User: The target is ClpS, the ATP-dependent Clp protease adapter protein, from a Nitrospirota bacterium. Where does this nanobody sit on it?

Target: MAAITLPDTSFETVGGFREDLAPLYNVVFHNDDATTMEFVVFILVSLYQHEIDSAVRLMYEVHSTGAAVVATLPLEVAELKKDQTHAAARSKRYPLTCTIEPA

Starting nanobody: QVQLQESGGGLVQAGGSLRLSCAASGSISDSFFMGWYRQAPGKEREFVAAIFRGGIPLYADSVKGRFTISRDNAKNTVYLQMNSLKPEDTAVYYCAVVLIKDGLRIYWGQGTQVTVSS

This is the structural model for those sequences.
């Protein structure tokens, strides 16, 4: 009976089975001169489920520095949030823009 | 530079009502929002309600339909009408004002106790 080689226990042979490897993307809000601060906070609370304190601080970061990461999500969810954000803003005729980039 | 004076707290039976007031003094003409937070013993402070300068209200889910926030622009005063009170609403209620003039500034009142007995 030939000896059976034990399976390699290293993680390099198990690639592709790690659920924690799903890539994440940042949703980034960009400052503009027409979207109201109140609307930005409203979107951050209602669409992104931020607590009010977090939403106010993120809104201020967008205002003061030009941009802020407001969520980090799997690509498909990030694209859905981007589309929802733009649809909500355009329904009020606001130019609020968000983009997606790898985290 | 902004001073906040809360009033209207007290002891009330479950199902009852209270109206909280917060009068602001100082330079708050540019306030972003005025609102209410609460803190029960042994818990973190939580958001209750806010009203933006434009009059749009926001509510925590736990108080929607029971609490109503309003503002008297002439008096720089925010009101919180609390109806259908529950023992779970027992907390110290804090008024907050957020200004965005020379950076983000948050001002707090001293708090007013609301106690709801069963």
């Amino acid at each position: 009976m030939a000896a059976i080689t034990l399976p390699d226990t290293s993680f390099e042979t198990v690639g592709g089975f790690r659920e924690d490897l799903a890539p994440l993307y940042n949703v980034v809000f960009h400052n503009d001169d027409a979207t109201t601060m109140e609307f930005v906070v409203f979107i951050l609370v209602s669409l992104y489920q931020h607590e009010i304190d977090s939403a106010v601080r993120l809104m201020y970061e967008v205002h003061s520095t030009g941009a802020a990461v407001v969520a980090t999500l799997p690509l498909e969810v990030a694209e859905l949030k981007k589309d929802q954000t733009h649809a909500a803003a355009r329904s009020k005729r606001y130019p609020l823009t968000c983009t997606i980039e790898p985290a | 530079q902004v001073q906040l004076q809360e009033s209207g707290g007290g002891l009330v039976q479950a199902g009852g009502s209270l109206r909280l007031s917060c009068a602001a003094s100082g330079s708050i003409s540019d306030s972003f929002f005025m609102g209410w937070y609460r803190q029960a013993p042994g818990k973190e402070r939580e958001f209750v309600a806010a009203i933006f300068r434009g009059g749009i209200p926001l509510y925590a889910d736990s108080v929607k339909g029971r609490f109503t926030i309003s503002r008297d622009n002439a008096k720089n005063t925010v009101y919180l009408q609390m109806n259908s009170l529950k023992p779970e609403d027992t907390a110290v209620y804090y008024c907050a004002v957020v200004l965005i003039k020379d950076g983000l500034r948050i001002y707090w009142g001293q708090g007013t106790q609301v106690t709801v007995s069963s």

Advisor: On a helical surface that includes target residues M37, E38, V41, I52, D53, V56 and Y60. All structures and outcomes here are computed, with no binder made or assayed. Numbering is sequential along each chain, not by an antibody scheme. Replacements are always in the binder, and the residues they touch are the target's.

User: What about I to L at position 56 and I to V at position 100? I56 has no steady contact, while I100 touches M37 and Y60.

Advisor: The pair scores below the start, which remains the reference, the best design so far. No reliable pose emerges, so the cause is unclear.

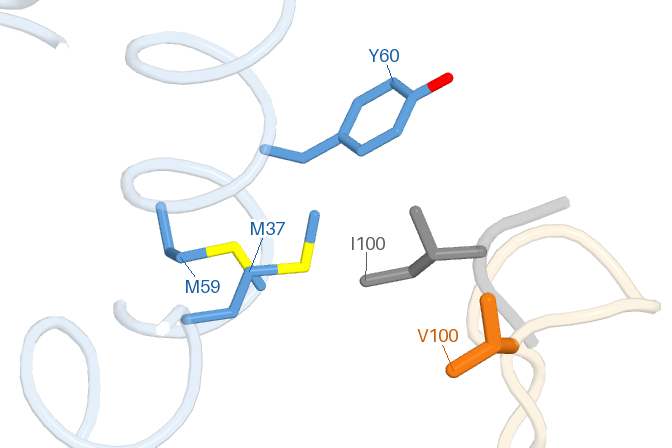
I to V at position 100 near target M37, M59 and Y60, with the old side chain gray, the new orange and the target blue. The close-ups each come from a single predicted structure, whose polar contacts are dashed; the description keeps to bonds found in a majority of the models.

User: And F to R at position 33, F to M at 52, G to P at 103 and L to F at 104? F33 touches V56, F52 meets E38 and V41, G103 grazes Y60, and L104 covers V56, R57 and Y60.

Advisor: Predicted affinity decreases sharply, and the pose is uncertain. Losing two aromatic contacts may contribute.

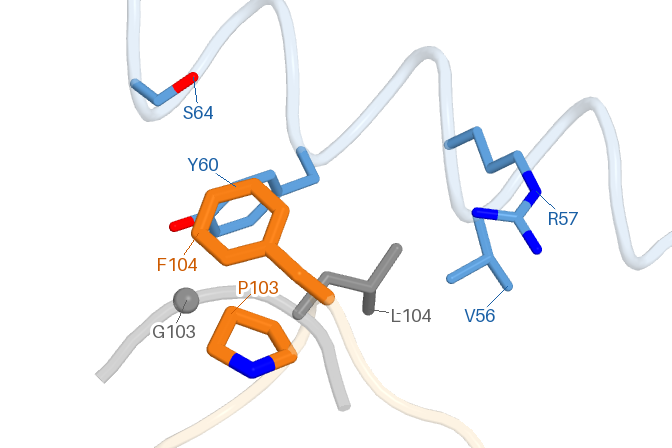
L to F at position 104 and G to P at 103, overlaid on the reference pose near target V56, R57 and Y60.

User: What of F to L at position 32, L to Y at 58 and L to M at 104? F32 contacts M37, E38, V41 and M59, L58 brushes F42 and I52, and L104 covers V56, R57 and Y60.

Advisor: This step is predicted to diminish binding. Without a dependable pose, none of the three can be singled out.

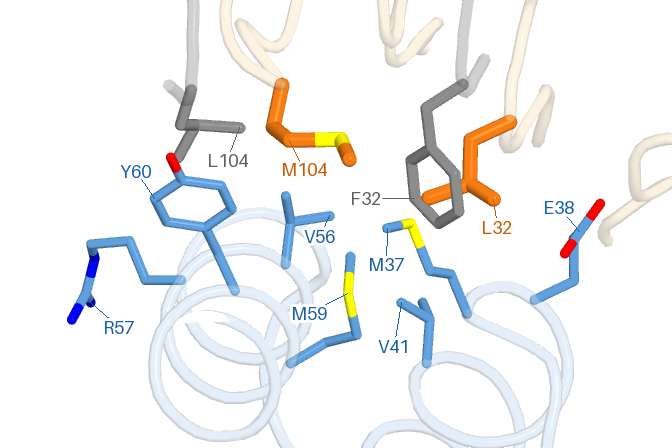
F to L at position 32 and L to M at 104, near target M37, E38, V56 and Y60.

User: Take I to L at position 28, S to D at 29, F to L at 32 and I to R at 106. The first two lack steady contacts, F32 lies against the M37 patch, and I106 grazes R57.

Advisor: Predicted affinity increases, making this the reference. Binder R106 forms a salt bridge with target D53, and L32 touches M37, E38 and V56. Binder I56 gains F42, while I100 loses Y60. The new charge pair plausibly helps, though its effect is not isolated.

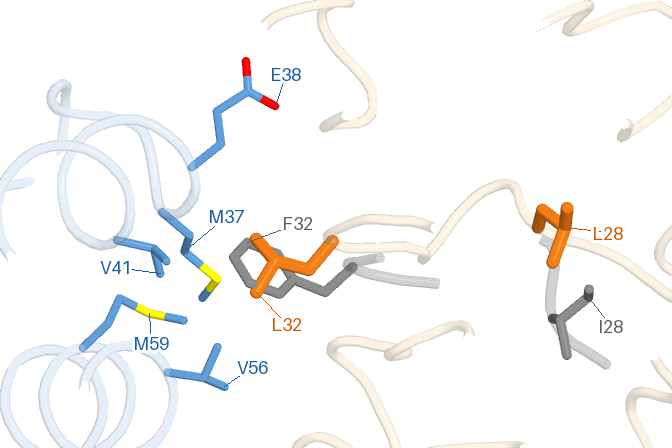
F to L at position 32 and I to L at 28, with target M37, E38 and V56.

User: How about F to Y at position 33 and I to L at 56? They rest on I52 and F42, respectively.

Advisor: The variant scores above the reference and takes its place. Y33 keeps I52, and L56 reaches E38 as well as F42, although binder L32 loses E38. Leucine's different branching may fit this surface better.

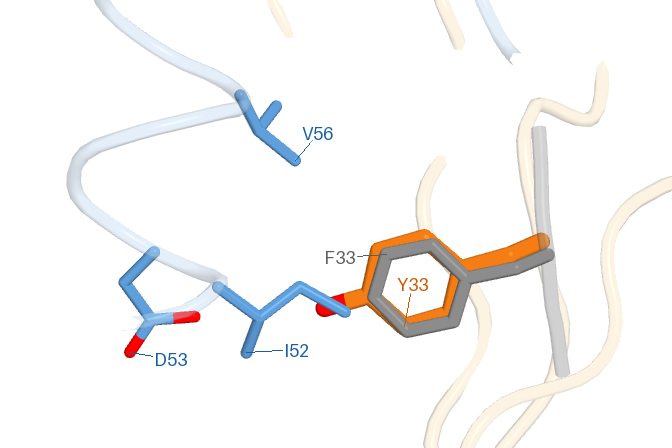
F to Y at position 33, beside target I52, D53 and V56.

User: And R to K at position 53 with G to K at 103? The old residues only skim E38 and Y60, respectively.

Advisor: Predicted affinity is about unchanged, so the reference stays. K53 still skims E38, as might be expected with the charge conserved. K103 packs against Y60, with no evident net benefit.

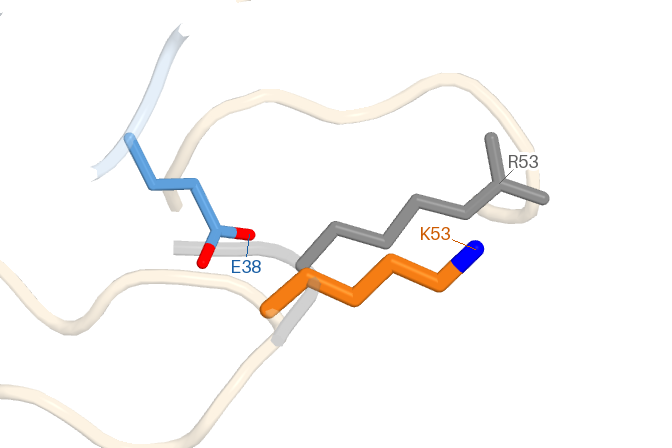
R to K at position 53, near target E38.

User: What follows from L to Y at position 32, R to N at 53 and L to M at 58? L32 touches V56, R53 grazes E38, and L58 meets F42, V45 and I52.

Advisor: It scores far below the reference. Y32 has no steady contact, M58 loses F42, and binder L104 loses Y60. Reduced hydrophobic packing is a likely cause.

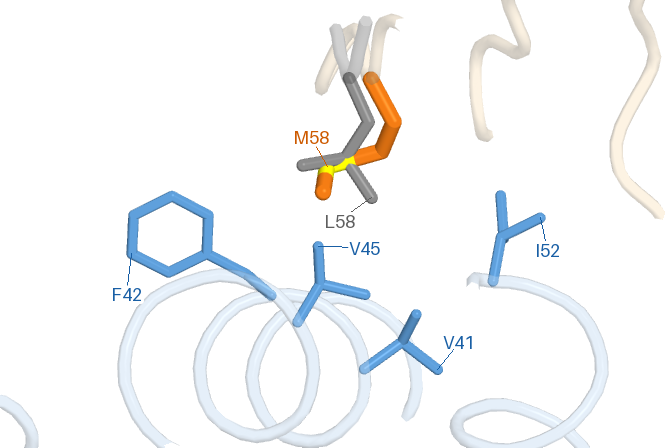
L to M at position 58, near target F42, V45 and I52.

User: Consider Y to K at position 33 and I to Y at 100, where the old side chains touch I52 and M37, respectively.

Advisor: Predicted affinity decreases greatly, with no trustworthy pose. Lysine may suit the nonpolar I52 poorly, and tyrosine may crowd M37.

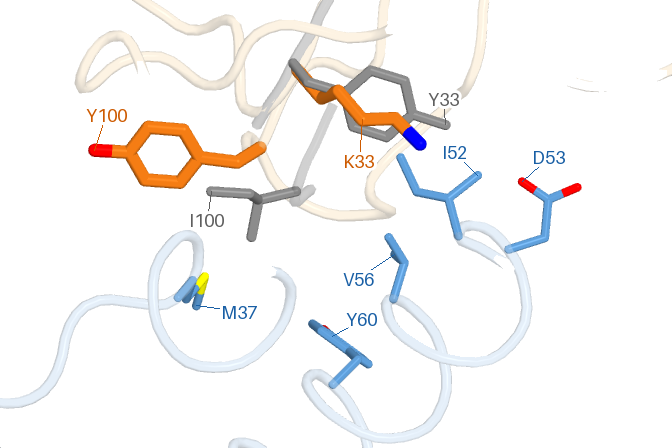
Y to K at position 33 and I to Y at 100, overlaid on the reference pose near target M37, I52 and Y60.

User: What about L to I at position 32, L to W at 58, G to L at 103 and L to F at 104? L32 touches V56, L58 meets F42, V45 and I52, G103 grazes Y60, and L104 contacts V56 and Y60.

Advisor: Together they are predicted to diminish binding severely. The placement is unresolved, but three larger side chains may be too much bulk.

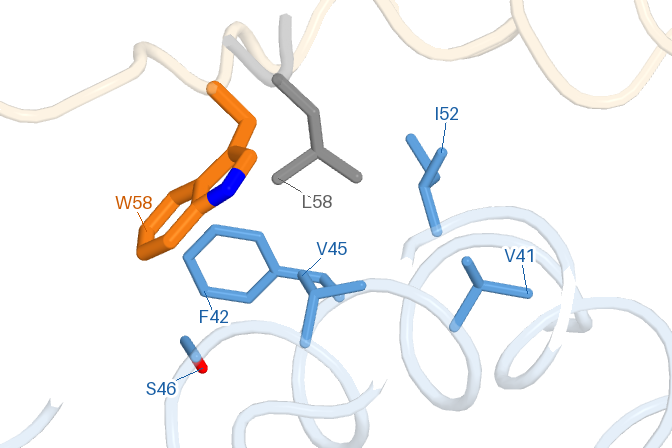
L to W at position 58, near target F42, V45 and I52.

User: And L to I at position 28, L to F at 32 and L to I at 56? L28 has no steady contact, L32 touches V56, and L56 meets E38 and F42.

Advisor: These reversions score below the reference. F32 regains its original contacts, but I56 loses E38, binder G54 loses its backbone hydrogen bond to E38, and I100 loses M37. The ring may gain its packing at its neighbours' expense.

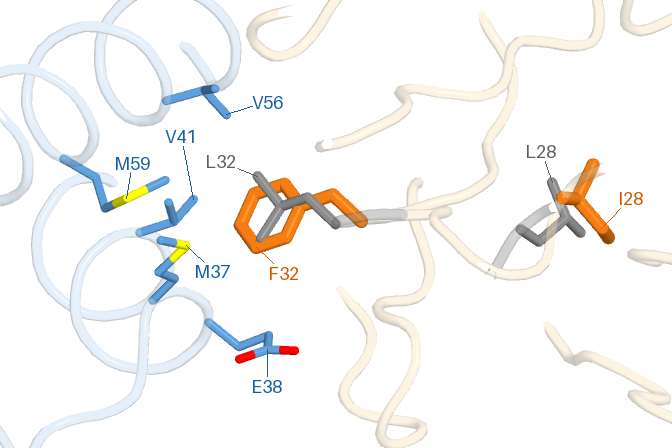
L to F at position 32 and L to I at 28, with target M37, E38, V41 and M59.

User: How do R to D at position 53 and I to V at 100 fare? R53 grazes E38, and I100 touches M37.

Advisor: They are predicted to boost binding and carry forward. V100 touches both M37 and Y60, binder L32 gains M37, and the G103 backbone hydrogen-bonds to Y60. Binder D53 only grazes E38. The smaller valine may let its loop, CDR3, settle closer.

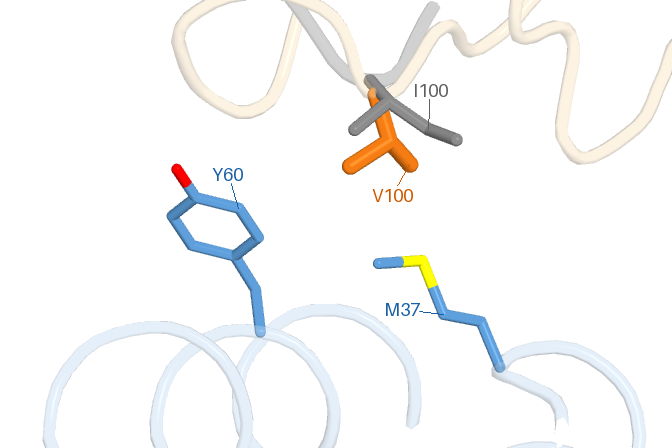
I to V at position 100, beside target M37 and Y60.

User: What of L to Q at position 58 and L to D at 104? L58 touches V45, and L104 covers V56, R57 and Y60.

Advisor: The pair scores far below the reference and has no reliable pose. Polar groups probably substitute poorly for leucine's hydrophobic packing.

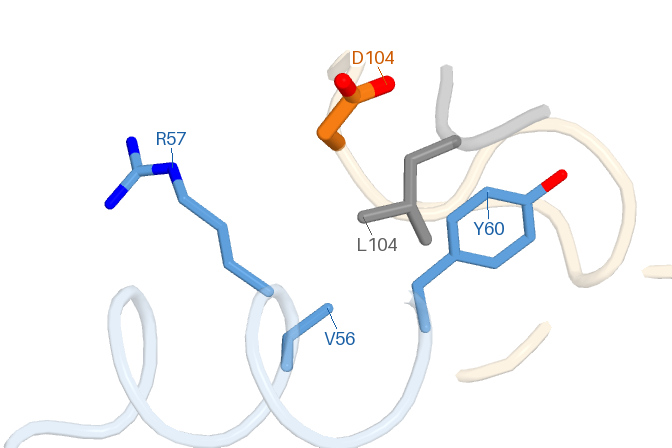
L to D at position 104, overlaid on the reference pose near target V56, R57 and Y60.

User: Take L to K at position 32, D to L at 102 and G to K at 103. L32 touches M37 and V56, D102 grazes Y60, and G103 hydrogen-bonds to it.

Advisor: Predicted affinity decreases steeply. K32 and L102 hold no steady contact, and K103 merely brushes Y60. The lost packing and hydrogen bond may both matter.

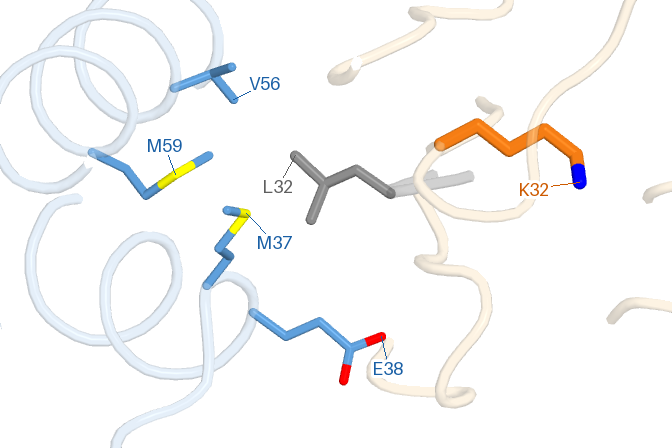
L to K at position 32, near target M37, E38 and V56.

User: And Y to K at position 33, G to N at 103 and L to F at 104? Y33 touches I52, G103 bonds to Y60, and L104 covers V56, R57 and Y60.

Advisor: This scores far below the reference, with its pose in doubt. K33 and F104 each appear in earlier losing steps, so either may be responsible.

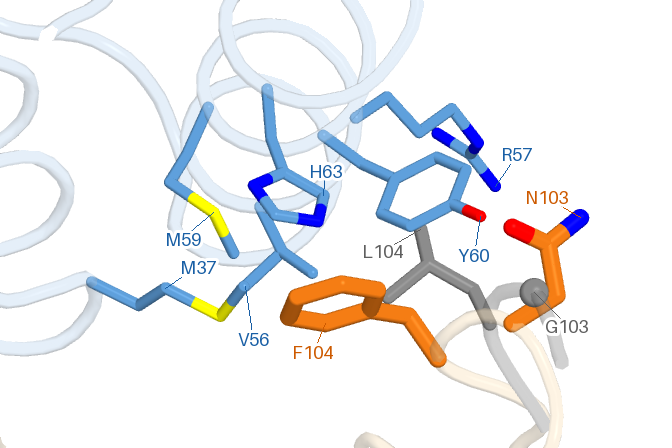
L to F at position 104 and G to N at 103, overlaid on the reference pose near target V56, R57 and Y60.

User: What about G to R at positions 54 and 55, with L to I at 56? The G54 backbone bonds to E38, G55 grazes it, and L56 touches F42.

Advisor: Predicted affinity decreases. R54 lies against E38 without the hydrogen bond, R55 has no steady contact, and I56 loses F42. Glycine's flexibility may matter more here than opposite charge.

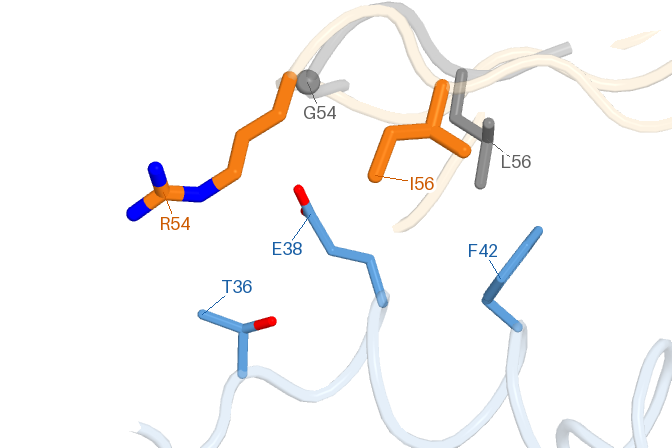
G to R at position 54 and L to I at 56, near target E38 and F42.

User: Consider D to G at position 30, S to L at 31 and R to Y at 105. None has a steady target contact.

Advisor: The variant scores above the reference and replaces it. The new residues also lack steady contacts, but the binder's D102 backbone gains a hydrogen bond to Y60. The effect may be indirect, through loop shape.

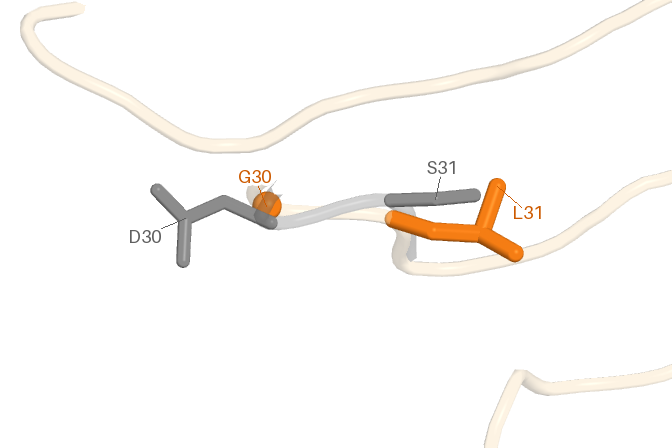
D to G at position 30 and S to L at 31, with no target residue close enough to draw.

User: How about D to E at position 53, P to I at 57 and K to R at 101? Binder D53 grazes E38, P57 has no steady contact, and K101 skims Y60.

Advisor: Predicted affinity increases, giving a new reference. Contacts at those positions are unchanged, but the binder's L56 backbone now bonds to E38, F52 gains I52, and L32 trades M37 for M59. Removing proline may free the CDR2 loop to adjust.

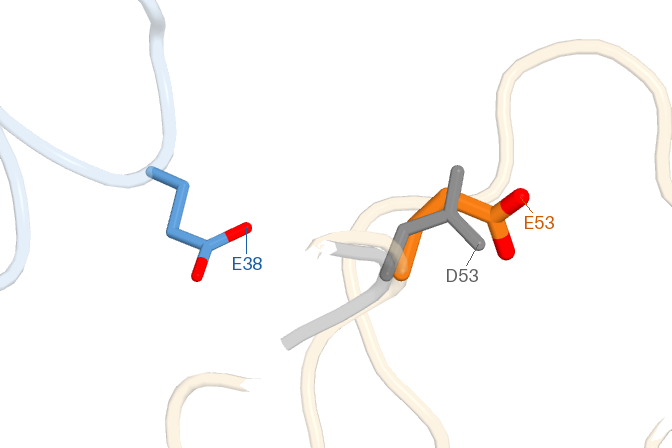
D to E at position 53, near target E38.

User: And F to H at position 52, with G to H at 54 and 55? F52 touches E38, V41 and I52, G54 bonds to E38, and G55 grazes it.

Advisor: This is predicted to diminish binding greatly, and no pose is dependable. Histidines may weaken the hydrophobic contact and strain the glycine turn.

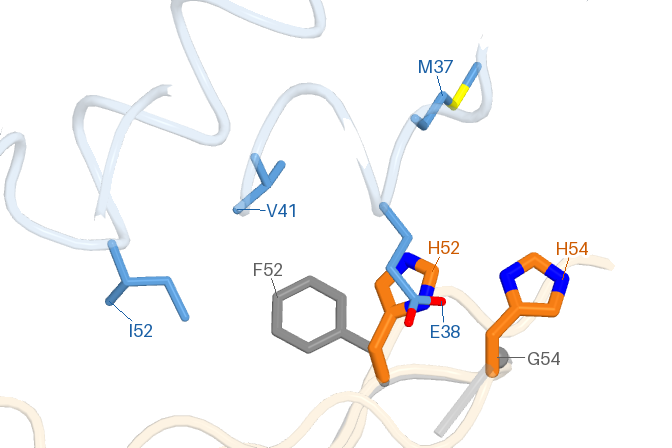
F to H at position 52 and G to H at 54, overlaid on the reference pose near target E38, V41 and I52.

User: What of Y to W at position 33, F to L at 52, G to S at 55 and G to N at 103? Y33 touches I52, F52 meets E38, V41 and I52, G55 grazes E38, and G103 bonds to Y60.

Advisor: It scores far below the reference. W33 and N103 preserve the old contacts, but L52 loses I52, and binder G54 and L56 both lose their hydrogen bonds to E38. A disturbed CDR2 seems the likeliest explanation.

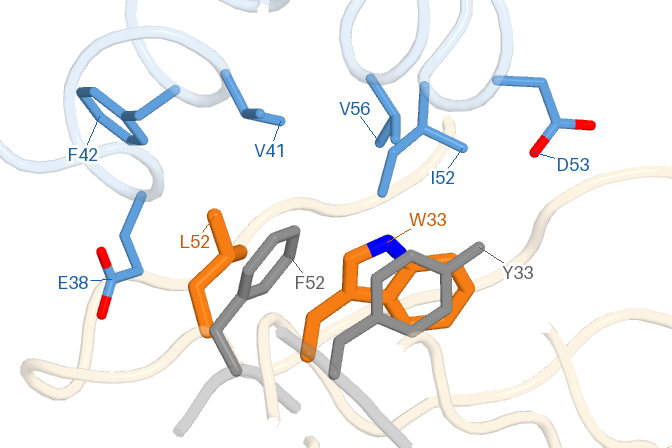
F to L at position 52 and Y to W at 33, near target E38, V41 and I52.

User: Which design is best overall?

Advisor: The one from the step that introduces E53, I57 and R101, which scores far above the start: QVQLQESGGGLVQAGGSLRLSCAASGSLDGLLYMGWYRQAPGKEREFVAAIFEGGLILYADSVKGRFTISRDNAKNTVYLQMNSLKPEDTAVYYCAVVLVRDGLYRYWGQGTQVTVSS

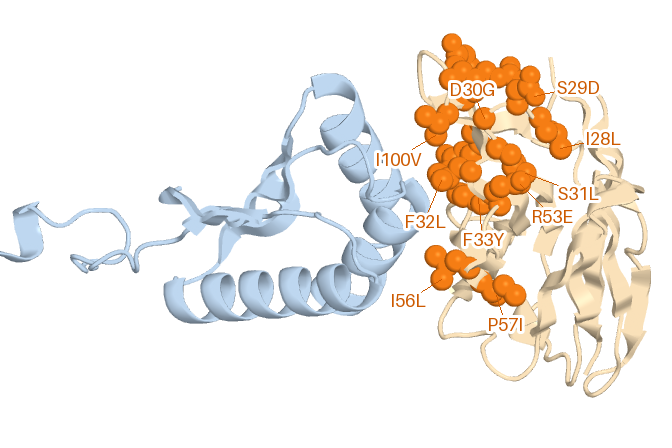
The final complex, with the target pale blue, the binder pale orange and side chains that differ from the start as orange spheres.

User: What does this target want from a binder?

Advisor: The predictions favor hydrophobic packing with closely matched sizes. Binder aromatics Y33, F47 and F52 gather around target I52, with F52 also covering E38 and V41. Aliphatic side chains suit the rest: binder L32 on V56 and M59, L56 on F42, L58 on I52, V100 on M37 and Y60, and L104 on V56, R57 and Y60.

They also favor polar anchors. Binder Y37 and R106 engage target D53, the backbones of G54 and L56 bond to E38, and those of D102 and G103 bond to Y60.

They disfavor charge at binder positions 32, 33 and 104, large rings at 32, 58, 100 and 104, and replacing F52, G54 or G55. Because the replacements come in groups, each single-position preference is an inference.